# Reading a Binder Interface on a Chalcone Isomerase Domain-Containing Protein

The target is a chalcone isomerase domain-containing protein from Pseudomonadaceae; the sequence shown may be one domain of it.

Target sequence: MMRAWRSTVVRWLWLLVLFSTTASAGWQEALPNARLLGSGEFTWFGFKVYSARLWSPEKSLRADTPFALELTYRRTISREDLVQTSLEEIQRLSGAGVSPAQLKDWQAQMQRAFVDVEPGQRITGVFLPGRGVQFFVDQRLQHVVDDEAFARAFFAIWLDSRTRNPQLRAQLLGR

The site mixes two characters. Strand residues F42, W44, F47, V49 and Y50, with F45 in a loop, offer a greasy, largely aromatic surface. Around it lie charges: R74 and R75 in a loop, and D81, E88 and E89 in helices.

The binder is a 72-residue miniprotein that meets this site with two helices and a C-terminal loop.

Starting design: MMSLEEAREKIIEAVYALDEAIEILEEIKEELEEEGPEDEDAAEMIEDISEAIRKIYKAEKPLFKALGVKAP

Structure prediction before any mutation:
């Protein structure tokens, strides 16, 4: 009889509707109403290493403006190399203004915040003035660093006027 | 004897060749995905190609390190 056939079809349609909604909160919950300020690519010897996007709820960055820096990697890079390179740039930009004890702590924080990356994976740092930085790997909150001095030193890698890539800085800032 | 600068130039050439291989493999994968999902042999080939691409990117990692890449 046709009755059992109709019941089966209706139950399958219900299951399809239930599985079609996914909500990914990610870094956007930490920084609602963010808009894209600018984007660019980091290259090395012409090779694309990552793309970068800078997001903020405000149209321009001031010292107390929250923002998110979203990196989409295009190469396989180890966690250790990401940490080491970041630490080296922080040391270059901060100089004697950062103590050996701070550097040791900041290295440990980055070791928790970063992962081995493959092409297409993202690491997003959300700067929260007066607090520090939240790190996301794709949509997952990976690590929170409640140290504003670290957060400012870290984002200086891209945003300080002494960055190694002034073109990327200009692109991120929408200039 | 080969200088370090000559060695770096050849490493750059090797990375370009690996990138070209990746592009070819990505094109094959894209074409197989566009033509239909139901062929089990095509699905297996897509998986094998994807694994090869991941391994090529992994092999590039020490080459970029030899070139002195700084990517925070």
């Amino acid at each position: 009889m046709m009755r059992a056939w109709r019941s089966t079809v209706v139950r399958w349609l219900w299951l399809l509707v239930l599985f079609s909604t996914t909500a990914s909160a990610g870094w956007q919950e930490a920084l609602p109403n963010a808009r894209l300020l600018g984007s660019g690519e980091f290259t090395w010897f012409g090779f694309k290493v990552y793309s970068a996007r800078l997001w903020s709820p405000e149209k321009s960055l001031r010292a107390d403006t929250p923002f998110a820096l979203e990196l989409t990697y295009r190469r396989t890079i180890s966690r250790e190399d990401l940490v080491q390179t970041s630490l080296e740039e922080i040391q270059r930009l901060s100089g004697a203004g950062v103590s050996p004890a701070q550097l040791k702590d900041w290295q440990a924080q980055m070791q928790r915040a970063f992962v081995d990356v493959e092409p297409g994976q993202r690491i997003t740092g959300v700067f929260l003035p007066g607090r520090g930085v939240q790190f996301f790997v794709d949509q997952r909150l990976q690590h929170v660093v409640d140290d504003e001095a670290f957060a400012r030193a870290f984002f200086a890698i891209w945003l300080d006027s002494r960055t190694r890539n002034p073109q990327l800085r200009a692109q991120l800032l929408g200039r | 004897m080969m200088s370090l600068e000559e060695a770096r130039e050849k490493i750059i050439e090797a990375v370009y060749a690996l990138d070209e291989a990746i592009e070819i493999l990505e094109e094959i994968k894209e074409e197989l995905e566009e033509e239909g999902p139901e062929d089990e042999d095509a699905a297996e080939m897509i998986e094998d190609i994807s694994e090869a691409i991941r391994k090529i990117y992994k092999a590039e990692k020490p080459l970029f390190k030899a070139l002195g890449v700084k990517a925070p």

Structures and binding outcomes here are all computed, and none should be taken as a laboratory result. Each step mutates the parent sequence, meaning the best design so far; a step that ranks higher becomes the new parent.

## Y16R + A71M

What happens when helix 1 gets Y16R and the C-terminal loop gets A71M? In the parent, Y16's side chain hydrogen-bonds to the backbone of the target's F45 and packs on F47, while A71 touches F42.

Prediction: affinity is about unchanged, so the parent stays. R16 still packs on F47 but loses the hydrogen bond; M71 reaches V49 and I77 instead of F42. Perhaps these gains and losses offset each other.

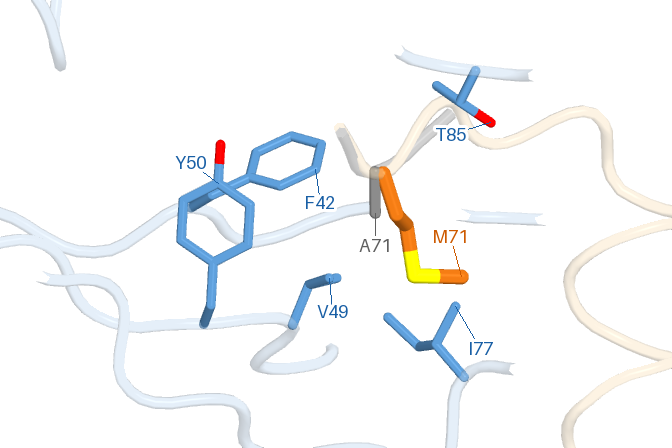
Close-up of A71M, with the old side chain gray, the new one orange, and target residues F42, V49, Y50, I77 and T85 blue. These views use one predicted model apiece and draw its polar contacts as dashes; the description keeps to bonds found in a majority of the models.

## E60Y + L67A

Both mutations sit on helix 2. E60 forms a salt bridge with the target's R75, and L67 packs on F45. Can the interface absorb E60Y and L67A together?

Prediction: the pair is much less likely to bind, and the parent stays. The model finds no reliable placement for this variant, so there are no new contacts to read. Losing the negative charge facing R75 and trimming a greasy side chain could both contribute.

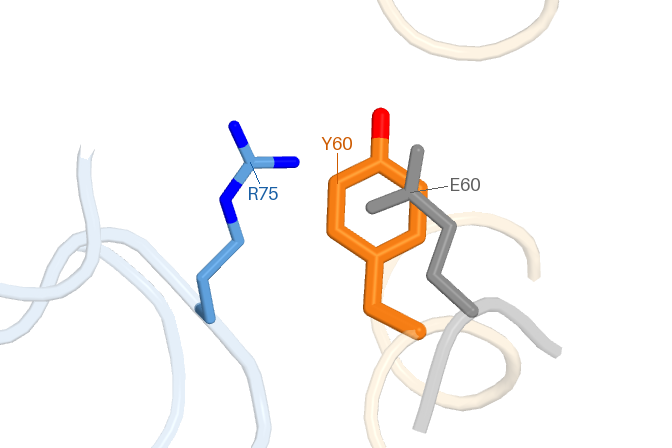
Close-up of E60Y, laid onto the earlier design's pose, with target residue R75.

## Y16A + E60W + K65E

Here Y16A removes the side chain that bonds to F45's backbone and packs on F47. On helix 2, E60W replaces the partner of the target's R75, and K65E replaces the partner of its D81. How does the trio fare?

Prediction: strongly unfavorable; the parent is kept. Again no dependable pose emerges. One likely contributor is K65E, which puts a negative charge where the parent pairs a positive one with D81, but the three are not separated.

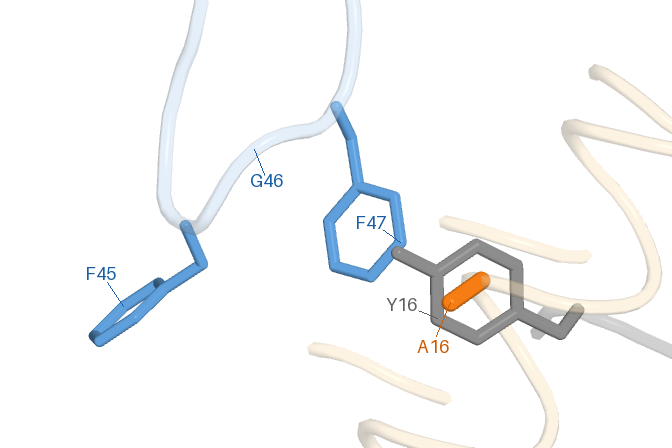
Close-up of Y16A, with target residues F45, G46 and F47.

## D48E + P72V

D48, on helix 2, has no steady contact with the target. P72, near the C-terminus, packs on T85, S86, I157 and W158, and its backbone hydrogen-bonds to the target's Y73. What do D48E and P72V change?

Prediction: this double mutant is more likely to bind, and it becomes the parent. Yet V72 keeps every listed contact of P72, and E48 still has none, so the contacts don't explain the gain.

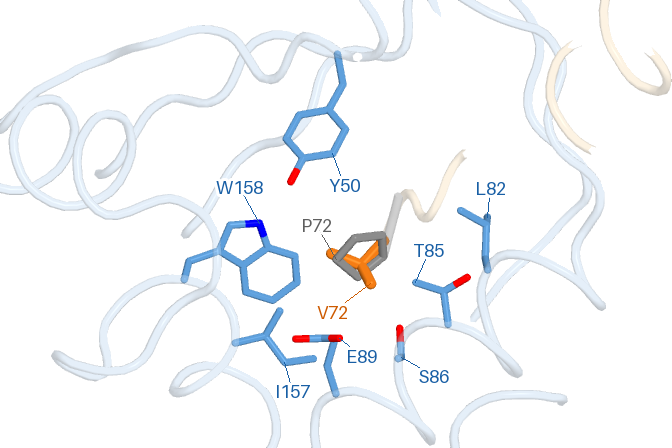
Close-up of P72V, with target residues Y50, L82, T85, S86, E89, I157 and W158.

## I12L + Y57F + K65P

I12 on helix 1 packs on the target's F45 and F47. On helix 2, Y57 packs on P119 and K65 pairs with D81. Would you accept I12L, Y57F and K65P at once?

Prediction: affinity is far lower, and the parent stands. No trustworthy pose is found. K65P is a plausible culprit, since proline disrupts helices and also removes the positive charge, though no single mutation is isolated.

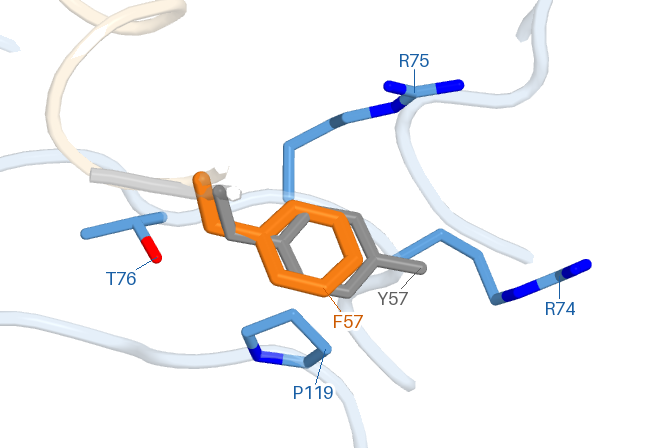
Close-up of Y57F, with target residues R74, R75, T76 and P119.

## L67F + K70N

L67 makes only slight contact with the target's W44 and F45, while K70, in the loop, forms a salt bridge with E88. Does a larger ring at 67, by L67F, go well with K70N?

Prediction: the effect is large and negative, so the parent remains. F67 packs on F45 and F47, and N70 on F42 and W44, but the E88 salt bridge is gone. Nearby, K65 stops packing on D81 and V69 leaves W44. The added bulk may disturb these neighbors.

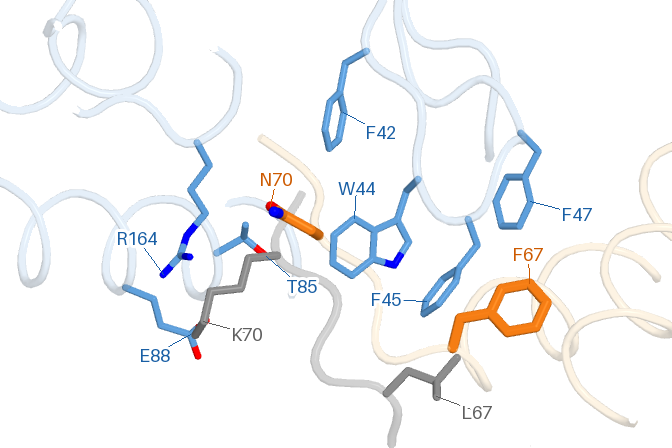
Close-up of K70N and L67F, with target residues F42, W44, F45, F47, T85, E88 and R164.

## V15A + E60A

V15 on helix 1 packs on the target's F47; E60 on helix 2 pairs with R75. What if both shrink to alanine?

Prediction: V15A + E60A is much less likely to bind, and is not carried forward. The model gives no confident arrangement. Alanine offers F47 less greasy surface and R75 no charge, which may explain the drop jointly.

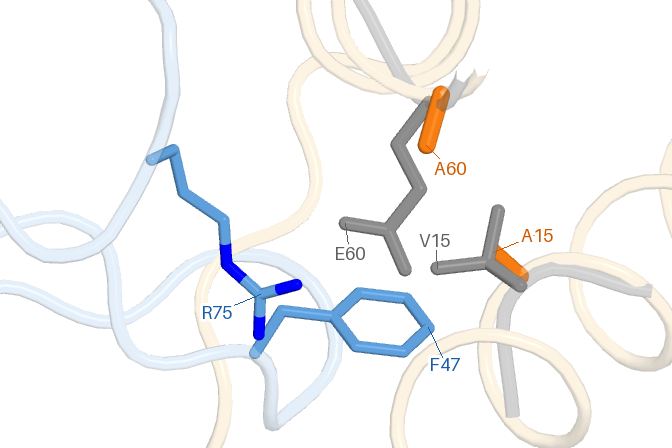
Close-up of V15A and E60A, laid onto the earlier design's pose, with target residues F47 and R75.

## K61R + F64E

Along helix 2, K61 packs on the target's T76, and F64 packs on F47 and R75. Could K61R and F64E trade grease for charge?

Prediction: the exchange is computed to be unfavorable, and the parent stays. R61 gains a salt bridge with D81 and E64 one with R75, while L67 now packs on F47. But E64 itself no longer does; a charged side chain is probably a poor substitute for an aromatic one there.

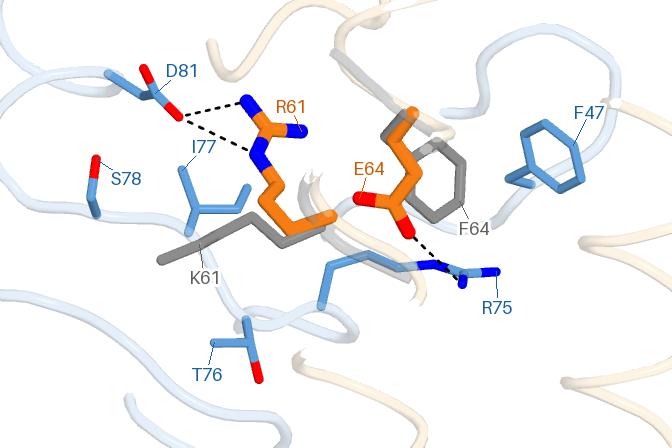
Close-up of K61R and F64E, with target residues F47, R75, T76, I77, S78 and D81.

## V15Y

This step isolates one position. V15 packs on the target's F47; V15Y offers a much larger, aromatic side chain. Is more contact better?

Prediction: no, by a wide margin; V15Y is much less likely to bind, and the parent is unchanged. Y15 packs on both F47 and R75, so contact is gained, not lost. The likely problem is size: the ring may be too bulky for this position.

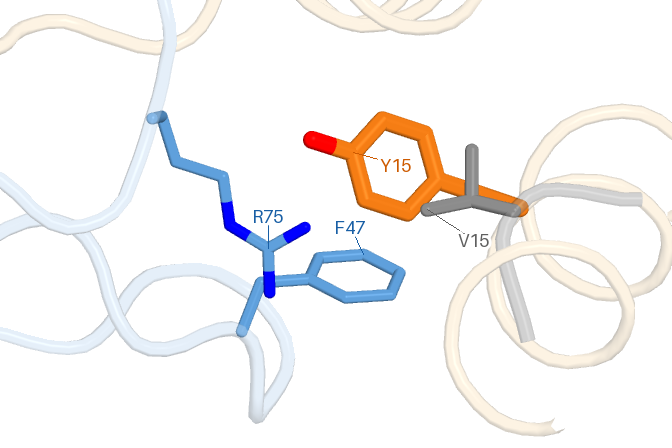
Close-up of V15Y, with target residues F47 and R75.

## V15I + K70R

Consider gentler changes: V15I keeps a greasy side chain against the target's F47, and K70R keeps the positive charge that pairs with E88. Do they matter?

Prediction: hardly; affinity is about level, and the parent stays. I15 still packs on F47. R70 pairs with both E88 and E89 but also lies near the target's positively charged R164, which may cancel some benefit.

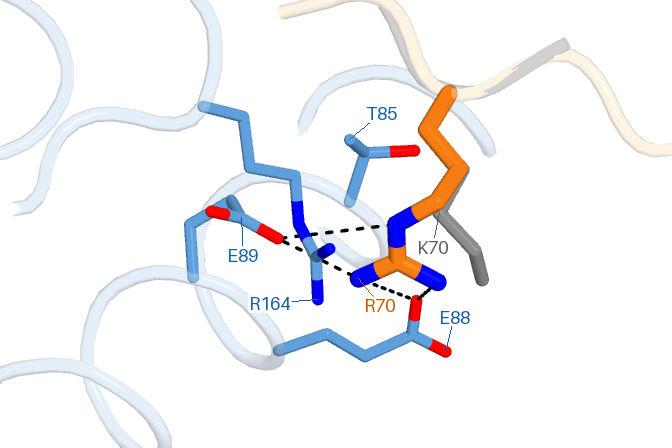
Close-up of K70R, with the old binder laid onto the new pose and target residues T85, E88, E89 and R164.

## K70I

Now K70 changes alone, and its salt bridge with the target's E88 is at stake. What does K70I cost?

Prediction: almost nothing; it ranks level with the parent, which is retained. I70's backbone hydrogen-bonds to T85, and L67 packs on F45. Against that, Y16 loses its bond to F45's backbone, V69 its packing on W44, and V72 its backbone bond to Y73. The mixed changes may roughly balance.

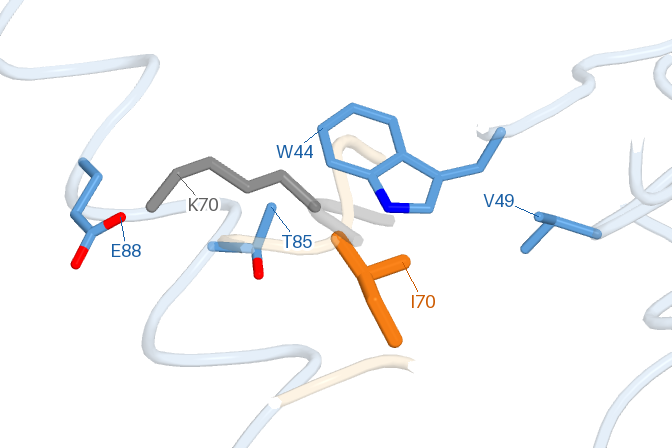
Close-up of K70I, with target residues W44, V49, T85 and E88.

## R54Q + A71S

R54 on helix 2 only grazes the target's E118, and A71 packs on F42. How do R54Q and A71S look together?

Prediction: the effect is negative, and the parent is kept. Q54 still only grazes E118. S71 has light contact with several residues, including F42 and V49, but packs firmly on none. A polar side chain may suit this greasy patch poorly, though R54Q could also contribute.

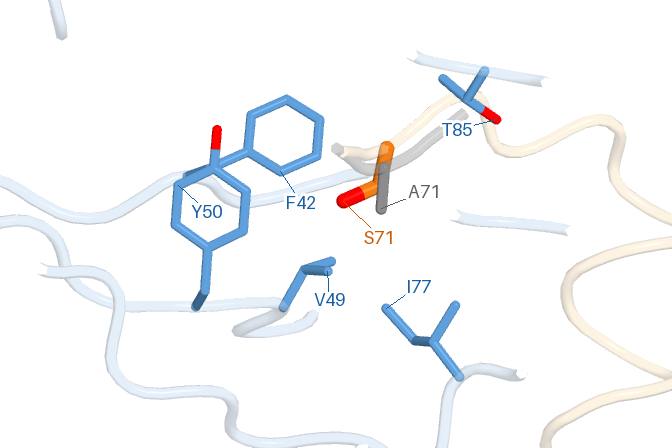
Close-up of A71S, with target residues F42, V49, Y50, I77 and T85.

## K70V

Position 70 returns by itself, with K70V again removing the partner of the target's E88. Does a smaller greasy side chain behave differently from isoleucine?

Prediction: no real change in affinity, and the parent stays. V70 makes only light contact with F42, W44 and T85. F64 gains packing on W44, while V72 loses its backbone bond to Y73. The E88 salt bridge thus seems dispensable in this setting.

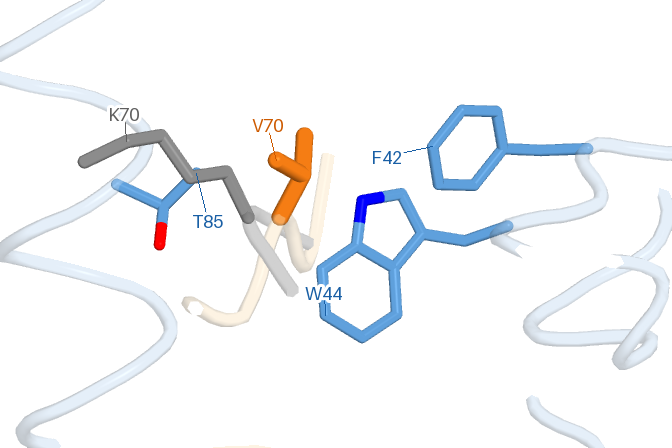
Close-up of K70V, with the old binder laid onto the new pose and target residues F42, W44 and T85.

## Y16R

Y16R now stands alone. Y16's side chain bonds to the backbone of the target's F45 and packs on F47. Is that bond worth keeping?

Prediction: Y16R is more likely to bind without it, and becomes the parent. R16 still packs on F47, while L67 gains packing on F45 and a backbone hydrogen bond to W44. Those gains at L67 may compensate for the lost bond.

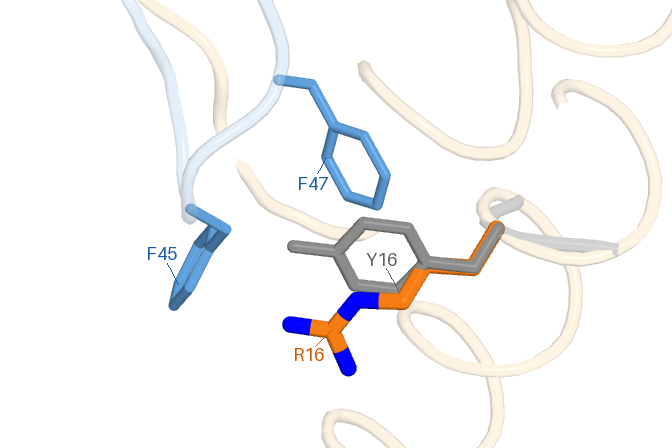
Close-up of Y16R, with the old binder laid onto the new pose and target residues F45 and F47.

## R16Y + F64W + K65M

R16Y restores tyrosine opposite the target's F47. F64W enlarges a ring that packs on F47 and R75, and K65M removes the charge that pairs with D81. What is the combined effect?

Prediction: affinity is far lower, so R16 and the rest of the parent stay. The model offers no reliable pose. Losing the charge match with D81 is one plausible cause among three mutations.

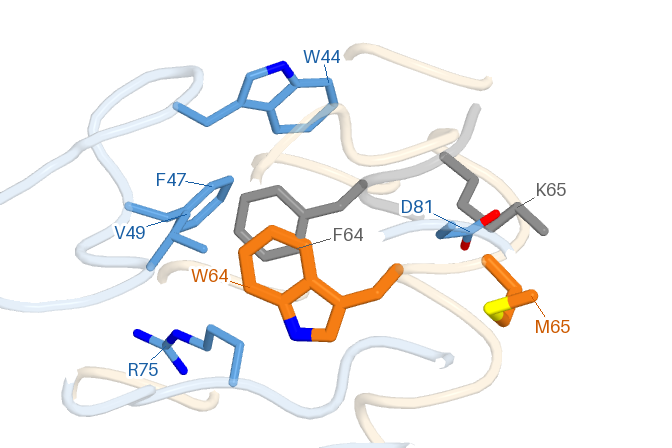
Close-up of F64W and K65M, with target residues W44, F47, V49, R75 and D81.

## E60Q + A71M

E60Q swaps an acid for its neutral look-alike opposite the target's R75, and A71M lengthens the side chain packing on F42. Is a hydrogen bond enough at 60?

Prediction: the pair is less likely to bind, and the parent stays. Q60 does hydrogen-bond to R75, and M71 packs on V49 and I77, but L67 loses its contacts with W44 and F45. A neutral side chain probably holds R75 less strongly than a charged one.

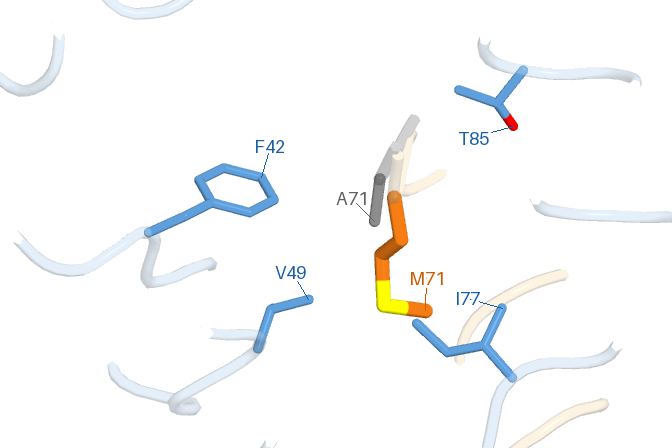
Close-up of A71M, with target residues F42, V49, I77 and T85.

## V15L + K61A + A71M

V15L reshapes the contact with the target's F47, K61A shortens a side chain packing on T76, and A71M appears once more. Where does this land?

Prediction: the trio is computed to be favorable and becomes the parent. L15 packs on F47, A61 only skims T76, and M71 packs on V49 and I77. I12 and L67 now pack on W44, and D19 on F47, although L67 and V72 lose backbone bonds. Broader greasy packing may explain the gain, but credit cannot be divided.

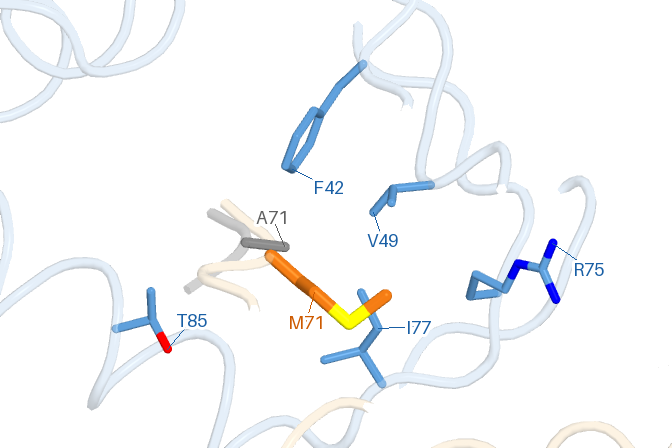
Close-up of A71M, with target residues F42, V49, R75, I77 and T85.

## The final design

The last parent is the overall best, combining V15L, Y16R, D48E, K61A, A71M and P72V. It is predicted to be much more likely to bind than the starting design.

Final sequence: MMSLEEAREKIIEALRALDEAIEILEEIKEELEEEGPEDEDAAEMIEEISEAIRKIYKAEAPLFKALGVKMV

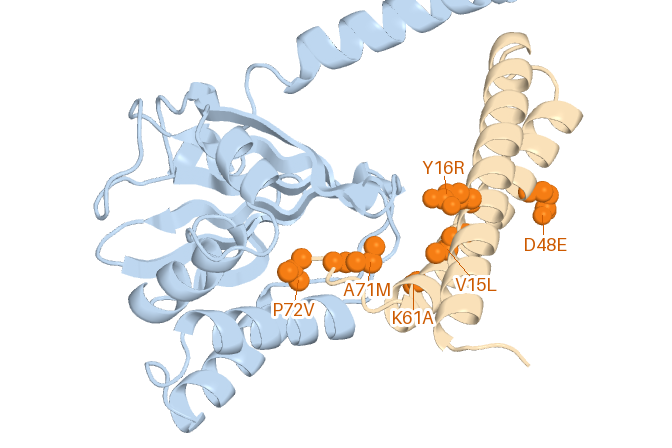
The whole final complex, with the target pale blue, the binder pale orange, and side chains that differ from the start shown as orange spheres.

## What this target wants from a binder

The predictions favor a greasy core edged by matched charges. At 15, facing the target's F47, a mid-sized aliphatic side chain looks best: valine, isoleucine and leucine all appear in well-ranked designs, while tyrosine alone is strongly unfavorable. F64 also serves F47, and its replacements fare poorly, though always alongside other mutations. I12 and L67 add greasy contact with the aromatic patch.

At 16, arginine is favored over tyrosine. Keep an acid at 60 for R75 and lysine at 65 for D81: every design that changes either ranks lower, but never in isolation. Position 70 is more forgiving; isoleucine and valine each match lysine despite losing the salt bridge with E88.

Near the C-terminus, valine at 72 belongs to a favorable pair. Methionine at 71 is less certain, since its outcome varies with its companions; serine there appears only in a poorer design.

Avoid oversized side chains at 15, and be wary of proline or a negative charge at 65. Above all, don't just add up contacts: V15Y gains one and ranks far worse, while Y16R gives up a hydrogen bond and ranks better.